# A nanobody against a fructose-specific PTS IIB component

The surface covered by the binder consisted of a β-strand, the loop leading into it and parts of the neighbouring helices. It belonged to the PTS system fructose-specific IIB component from Bacillota. All structures and outcomes here were computed from predicted interfaces, not measured.

Target sequence: MKILAVTSCPAGVAHTFMAAEAIEKAAKNAGVAIKVETQGALGIENRIGPDDIKGAAAVVLTNDIPIRERERFNSLKIFNVSSTAMIKSAPKIIEAIEEKI

Starting nanobody (VHH): EVQLLESGGGLVQPGGSLRLSCAASGRTSSIDKMAWFRQAPGKERELVSEIDRRGDTGYADSVKGRFTISRDNSKNTLYLQMNSLKPEDTAVYYCNAQVRYKVFTLDYWGQGTLVTVSS

Modelled complex:
Amino acid sequence: MKILAVTSCPAGVAHTFMAAEAIEKAAKNAGVAIKVETQGALGIENRIGPDDIKGAAAVVLTNDIPIRERERFNSLKIFNVSSTAMIKSAPKIIEAIEEKI
Amino acid sequence: EVQLLESGGGLVQPGGSLRLSCAASGRTSSIDKMAWFRQAPGKERELVSEIDRRGDTGYADSVKGRFTISRDNSKNTLYLQMNSLKPEDTAVYYCNAQVRYKVFTLDYWGQGTLVTVSS
């Protein structure tokens, strides 16, 4: 199973990267393939492309602020979560996604 | 699951009005927020208006004062009253529902209804 994630906080670079790190680690520990894009003041890093979307089962988006280019994900099941919840509960997020799909 | 069905789109002259409806069915008690989005040809889907469970509303700047969102909770139906329509409002309008599931909010979408504003 492969999932995607996008983390975004224009004023809080630390939270953006903490959320990305937390979800990557949780996915690795669960044997789930993941690609995480970050969106910050310097732009989009590790951008998710069409080939990534075609192979993905779901996407997890932080919802503290609207993410850019959200329409890329209209064909996927979208899980919205706060960056704080992603940081604090990443293993449970991965588990819940696995149960839902 | 939640199913959404939009209606009320059509062709209207500039300055005219339309009222869109979105009927929600299925597990509707879990709906936390509903919204209207629109997508013009060649452009990204954008938020037009939203309304939460408490009735608090939000509007895109481009539609403030012209569009009014409302919700009939007893019928699980979302409405968008569109007045003073302009050609730039031409788009497919999508109904969106956000449903709570554990720490997540899940998005559900309708198939869309076309609004064309043209002479």

Residues were numbered sequentially along each chain, not by an antibody scheme. Each round edited the parent sequence, meaning the best binder up to that point.

## CDR3 and the target strand

Round 1 made the edit L106M in the binder's CDR3 loop. The starting design could not be placed reliably on the target, so Leu106 had no known partners. Predicted binding stayed about level, and the edit was not kept. The variant was equally hard to place, leaving no contacts to interpret.

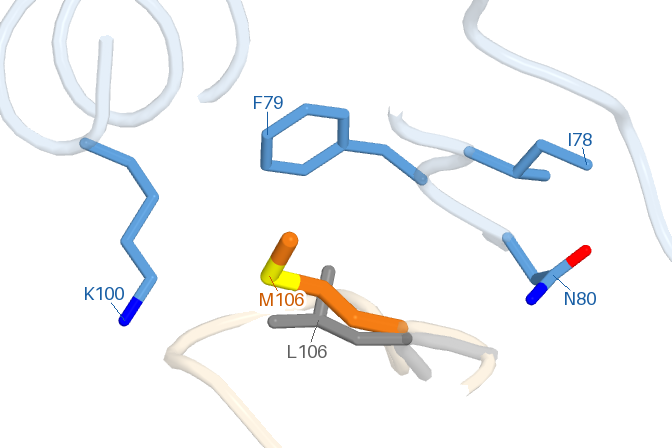
L106M near target Ile78, Phe79, Asn80 and Lys100, with the old side chain gray, the new one orange and target residues blue. Dashes in these pictures mark polar contacts in a single prediction; the description keeps to bonds found in a majority of the models.

Round 2 tried D107Q at binder Asp107, whose partners were also unknown. The variant was predicted to engage the target less strongly than the parent sequence did, and was dropped. Its placement remained uncertain. Losing the negative charge may have mattered, but no contacts could show it.

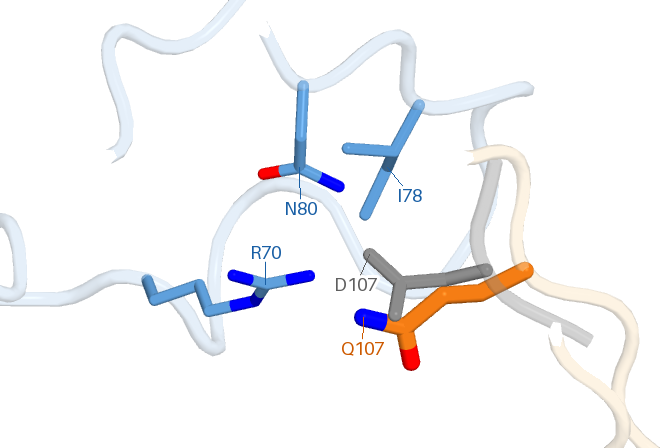
D107Q with target Arg70, Ile78 and Asn80.

Round 3 combined V103M and F104Y, again at positions without assignable contacts. Against the parent sequence, the variant was modelled to bind tighter, and both edits were carried forward. A defined complex emerged, with binder Met103 against target Lys92 and binder Tyr104 on target Phe79 and Ala96. This packing probably helped seat the loop, though neither edit could be credited alone.

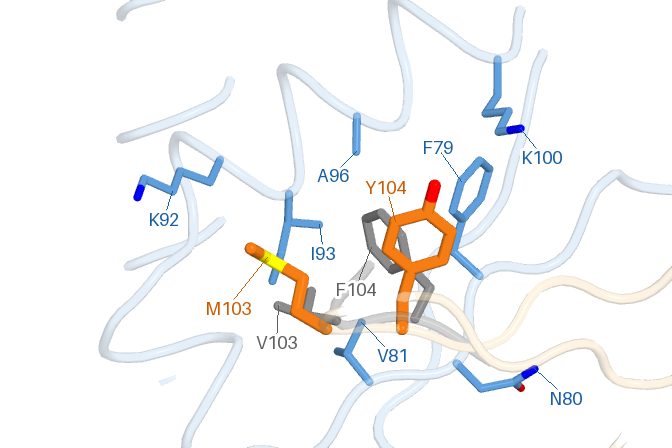
F104Y and V103M with target Phe79, Lys92, Ala96 and Lys100.

Round 4 brought Y101T, Y104H, T105S and L106M. Binder Tyr101 had packed against and hydrogen-bonded to target Lys100, and Tyr104 had covered target Phe79 and Ala96. Binder Thr105 had hydrogen-bonded to target Asn80, while Leu106 lay on target Lys77 and Phe79. The predicted effect was much weaker binding, and the set was discarded. The complex lost its definition. Replacing the tyrosines with smaller polar residues was a plausible cause, but was not isolated.

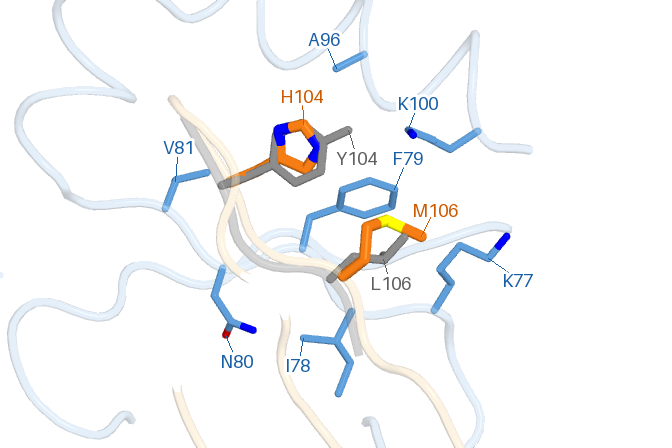
Y104H and L106M with target Lys77, Phe79, Ala96 and Lys100.

## Either side of the strand: target Ile78 and Phe79

Round 5 made D107E. Binder Asp107 had formed a salt bridge with target Arg70, hydrogen-bonded to target Asn80, and met target Ile78 through packing and a backbone hydrogen bond. Predicted binding rose, and the edit entered the parent sequence. Glu107 kept all those contacts. Binder Leu106 now also reached target Lys100, while binder Thr105 gave up a hydrogen bond from its backbone to target Asn80. The extra methylene may have let the acid reach its partners more comfortably.

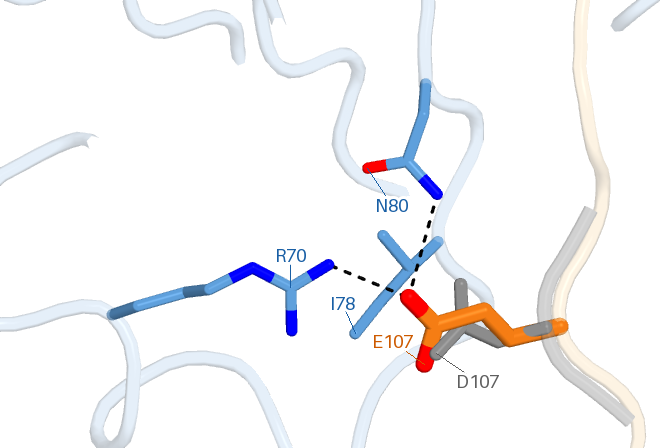
D107E with target Arg70, Ile78 and Asn80.

Round 6 tried L106Q, where the leucine had rested on target Lys77, Phe79 and Lys100. The variant was predicted to engage the target far less strongly than the parent sequence did, so leucine stayed. No reliable binding arrangement remained. A polar amide probably suited this patch poorly, since an aromatic ring and the carbon stems of lysines offer mainly nonpolar surface.

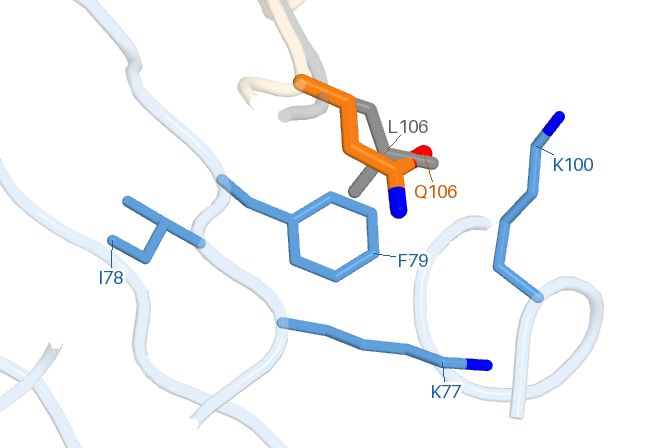
L106Q with target Lys77, Phe79 and Lys100.

Round 7 made L106V, replacing the same leucine on the same patch. Compared with the parent sequence, the variant was modelled to bind tighter, and it was adopted. Val106 retained the leucine's partners. Binder Tyr104 gained packing on target Val81 and a hydrogen bond to target Lys100, while binder Met103 left target Lys92. Valine is compact, nonpolar and favors extended backbones, so it may have let the loop settle closer along the strand.

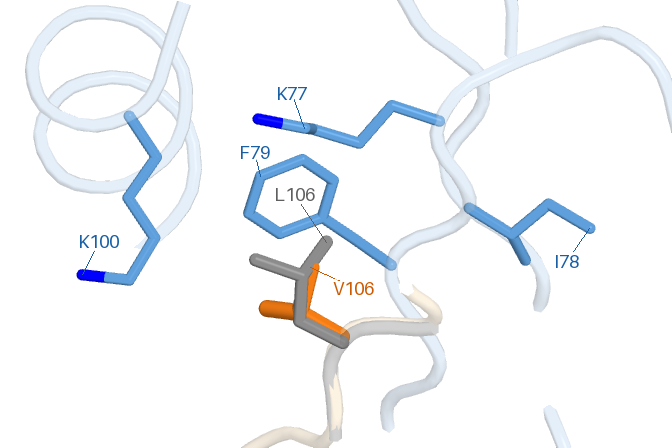
L106V with target Lys77, Phe79 and Lys100.

Round 8 paired V106W with E107H. Binder Val106 had touched target Lys77, Phe79 and Lys100, and binder Glu107 had held target Arg70, Ile78 and Asn80. The expected effect was a large loss of binding, and neither edit was kept. The variant could not be placed with confidence. Crowding by tryptophan, loss of the salt bridge, or both could have been responsible.

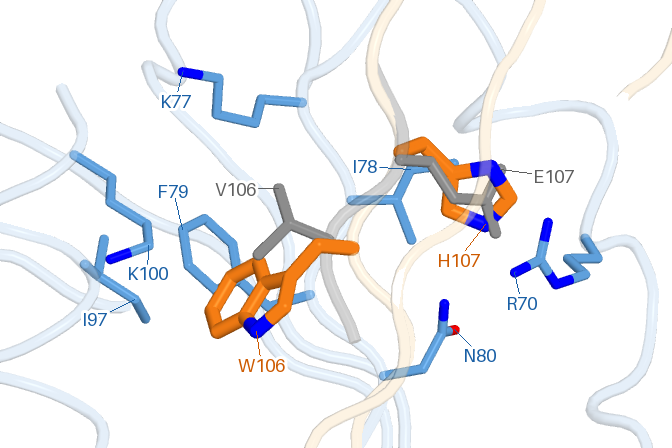
V106W and E107H laid onto the earlier design's pose, with target Arg70, Lys77, Phe79 and Asn80.

## The flanking helices

Round 9 made Y104R. The tyrosine had lain against target Phe79, Val81, Ala96 and Lys100, hydrogen-bonding to the last. Predicted binding dropped sharply, and Tyr104 was retained. The arginine variant had no settled position on the target. It probably lacked the ring's fit to the nonpolar surface, and its positive charge may have been unwelcome beside target Lys100.

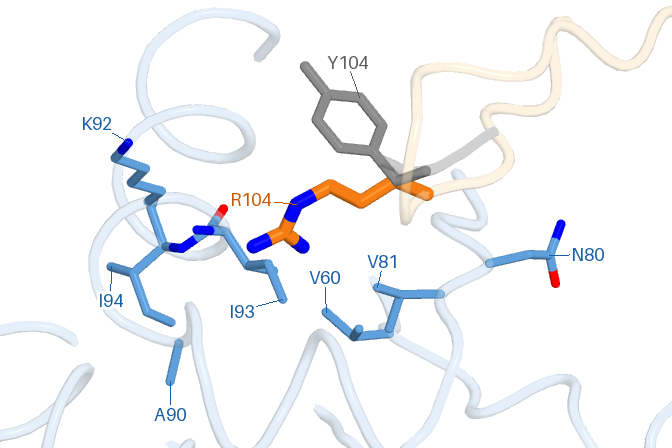
Y104R laid onto the earlier design's pose, with target Asn80, Val81, Lys92 and Ile93.

Round 10 tried E107D, shortening the acid that contacted target Arg70, Ile78 and Asn80. The variant was computed to engage the target less strongly than the parent sequence did, so glutamate stayed. Asp107 kept the same partners, but hydrogen bonds disappeared elsewhere: binder Arg45 to the backbone of target Asn74, binder Tyr104 to target Lys100, and binder Trp109 to the backbone of target Leu76. Together with round 5, this suggested that the acid's length influenced how the rest of the binder sat.

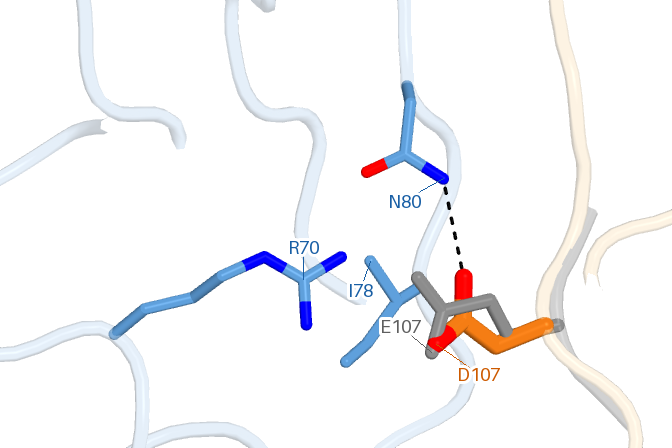
E107D with target Arg70, Ile78 and Asn80.

Round 11 combined K102P and E107Y. Binder Lys102 had no persistent partner, whereas Glu107 had bridged to target Arg70 and contacted target Ile78 and Asn80. Against the parent sequence, the variant was predicted to bind far more weakly, and was rejected. It gave no dependable complex. Removing the carboxylate was the likelier cause, although an effect of proline on the loop could not be excluded.

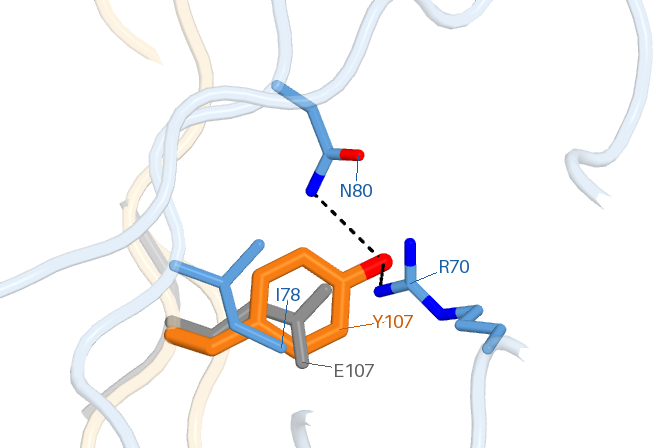
E107Y with target Arg70, Ile78 and Asn80.

## Around target Asn80

Round 12 made Q98E at binder Gln98, which had made no lasting contact with the target. The predicted effect was stronger binding, and the edit was carried forward. Binder Glu98 only grazed target Asn80, too little to explain the gain. Added negative charge may have complemented this lysine-rich face.

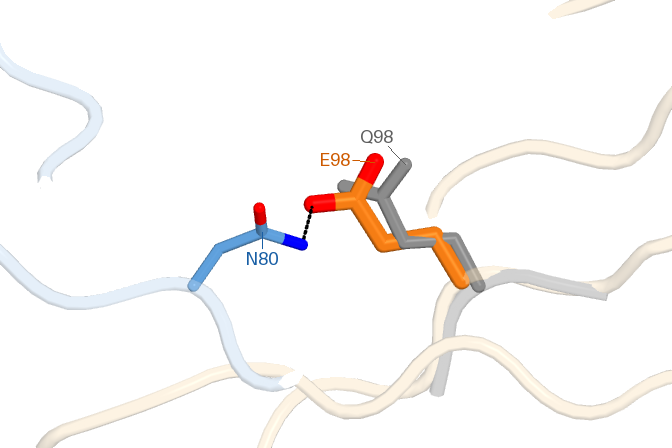
Q98E with target Asn80.

Round 13 introduced Y101F, Y104D, T105V and Y108D. Binder Tyr101 had leaned on target Lys100, and Tyr104 on target Phe79, Val81 and Ala96. Binder Thr105 had hydrogen-bonded to target Asn80, and Tyr108 had brushed target Lys77 and Lys100. Predicted binding fell steeply, and the parent sequence stood. The variant's placement was unresolved. Losing the ring at 104 or the hydroxyl at 105 could have contributed, but the edits were not separable.

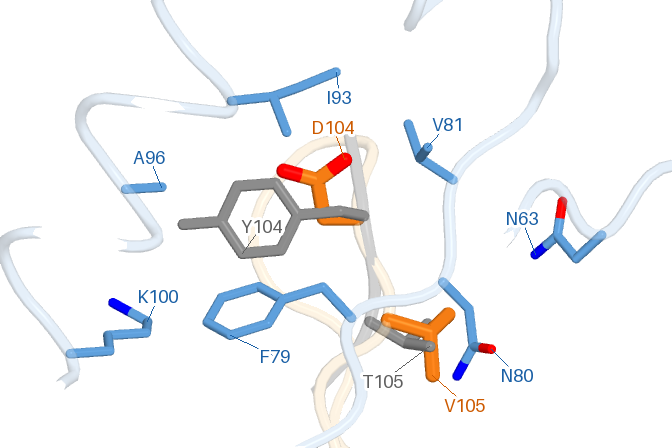
Y104D and T105V laid onto the earlier design's pose, with target Phe79, Asn80, Val81 and Ala96.

Round 14 introduced D32I in CDR1 along with K102P, M103L and T105S. Binder Asp32 and Lys102 had no regular partners. Binder Met103 had touched target Ser89 and Lys92, and Thr105 had bonded to target Asn80 through backbone and side chain. The variant was predicted to engage the target more strongly than the parent sequence did, and all four edits were kept.

Binder Leu103 lay against target Lys92, Ser105 preserved the threonine's bonds, and binder Ile32 and Pro102 found no steady partners. Binder Tyr104 lost its contact with target Val81. These contacts did not explain the improvement. Proline may have stiffened the loop, and its presence here pointed further toward E107Y as the problem in round 11.

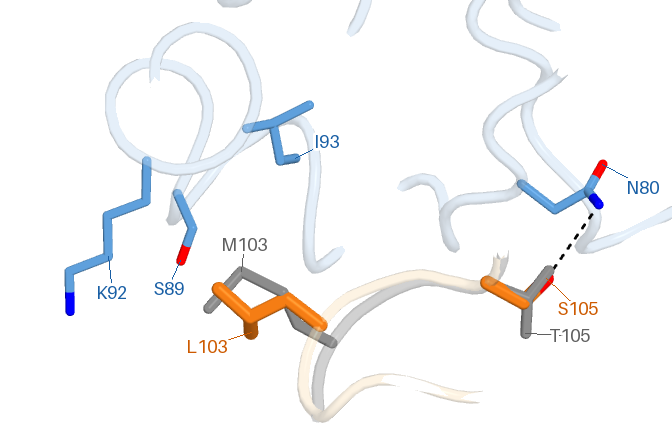
M103L and T105S with target Asn80, Ser89 and Lys92.

Round 15 tried S105K, where both the serine's backbone and its hydroxyl had bonded to target Asn80. Relative to the parent sequence, the variant was modelled to bind more weakly, and serine stayed. Lys105 kept only the backbone pairing, and binder Tyr104 lost its hydrogen bond to target Lys100. A short hydroxyl side chain seemed better placed to meet the asparagine than a long, positive one.

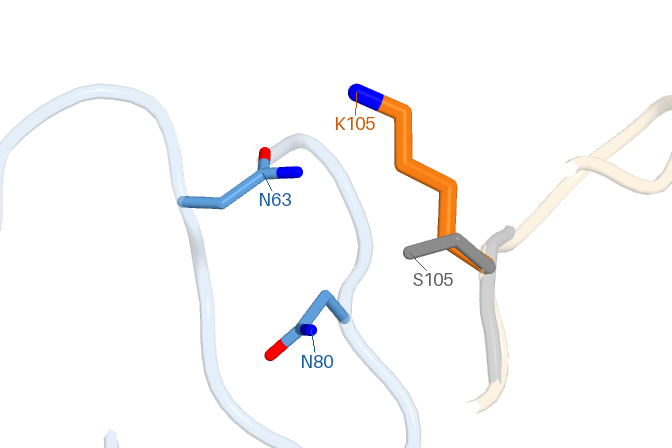
S105K with target Asn63 and Asn80.

Round 16 combined S105T, V106H, E107W and Y108E. Binder Ser105 had bonded to target Asn80, and Val106 had sat on target Lys77, Phe79 and Lys100. Binder Glu107 had held target Arg70, Ile78 and Asn80, while Tyr108 skimmed target Lys77 and Lys100. The expected effect was much weaker binding, and the set was dropped.

Binder Thr105 kept the serine's bonds, but His106 and Glu108 no longer reached target Lys77. Binder Trp107 packed against target Arg70 and Ile78 and kept the backbone pairing, without the salt bridge or the bond to target Asn80. Binder Tyr101 gained a hydrogen bond to target Lys100 as Tyr104 lost its own, and binder Arg45 lost its bond to the backbone of target Asn74. Backbone pairing apparently could not make up for less suitable side chains.

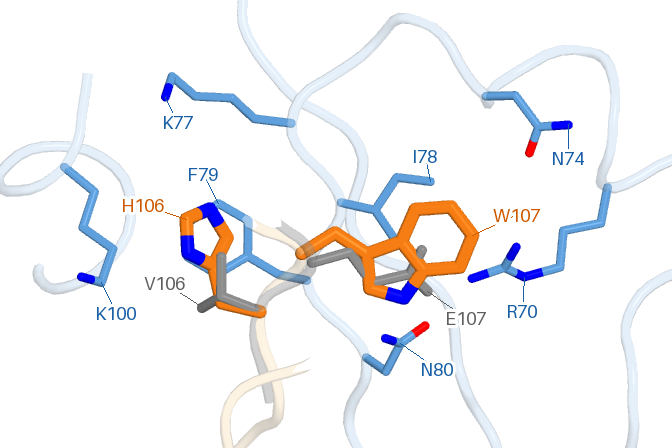
E107W and V106H with target Arg70, Lys77, Ile78, Phe79 and Asn80.

## The whole interface

The best design came from round 14 and was predicted to bind far better than the start, with a confidently modelled interface. It carried D32I, Q98E, K102P, V103L, F104Y, T105S, L106V and D107E.

Final sequence: EVQLLESGGGLVQPGGSLRLSCAASGRTSSIIKMAWFRQAPGKERELVSEIDRRGDTGYADSVKGRFTISRDNSKNTLYLQMNSLKPEDTAVYYCNAEVRYPLYSVEYWGQGTLVTVSS

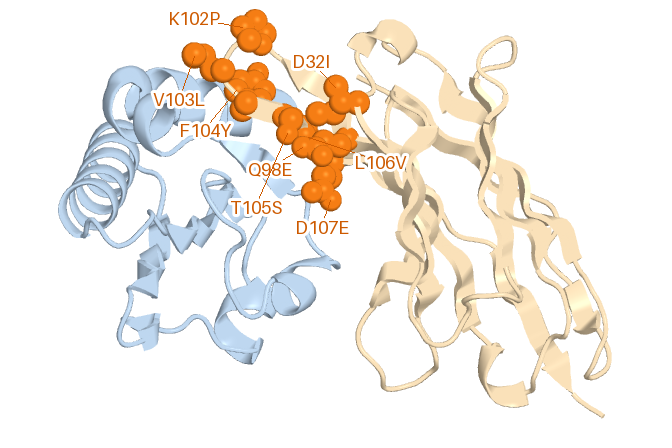
The final complex, with the target pale blue, the binder pale orange and side chains that differ from the start as orange spheres.

In this model, binder Glu98 hydrogen-bonded to target Asn80, while binder Tyr101 and Leu103 rested on target Lys100 and Lys92, respectively. The binder's framework also took part: Phe37, Arg45 and Trp109 gathered around target Asn74, although binder Glu44 sat near the like charge of target Glu71.

Overall, the predictions favored a CDR3 whose backbone paired with target Ile78 and Asn80, with binder positions 104 to 107 carrying the interface. They favored tyrosine at 104 to cover target Phe79 and Ala96 and bond to target Lys100, and serine or threonine at 105 to meet target Asn80. Position 106 did best with compact, nonpolar valine, and 107 with an acid facing target Arg70, glutamate ahead of aspartate. Single edits argued against arginine at 104, lysine at 105, and glutamine at 106 or 107. Combined edits suggested, less directly, avoiding histidine or aspartate at 104 and aromatic rings at 106 or 107.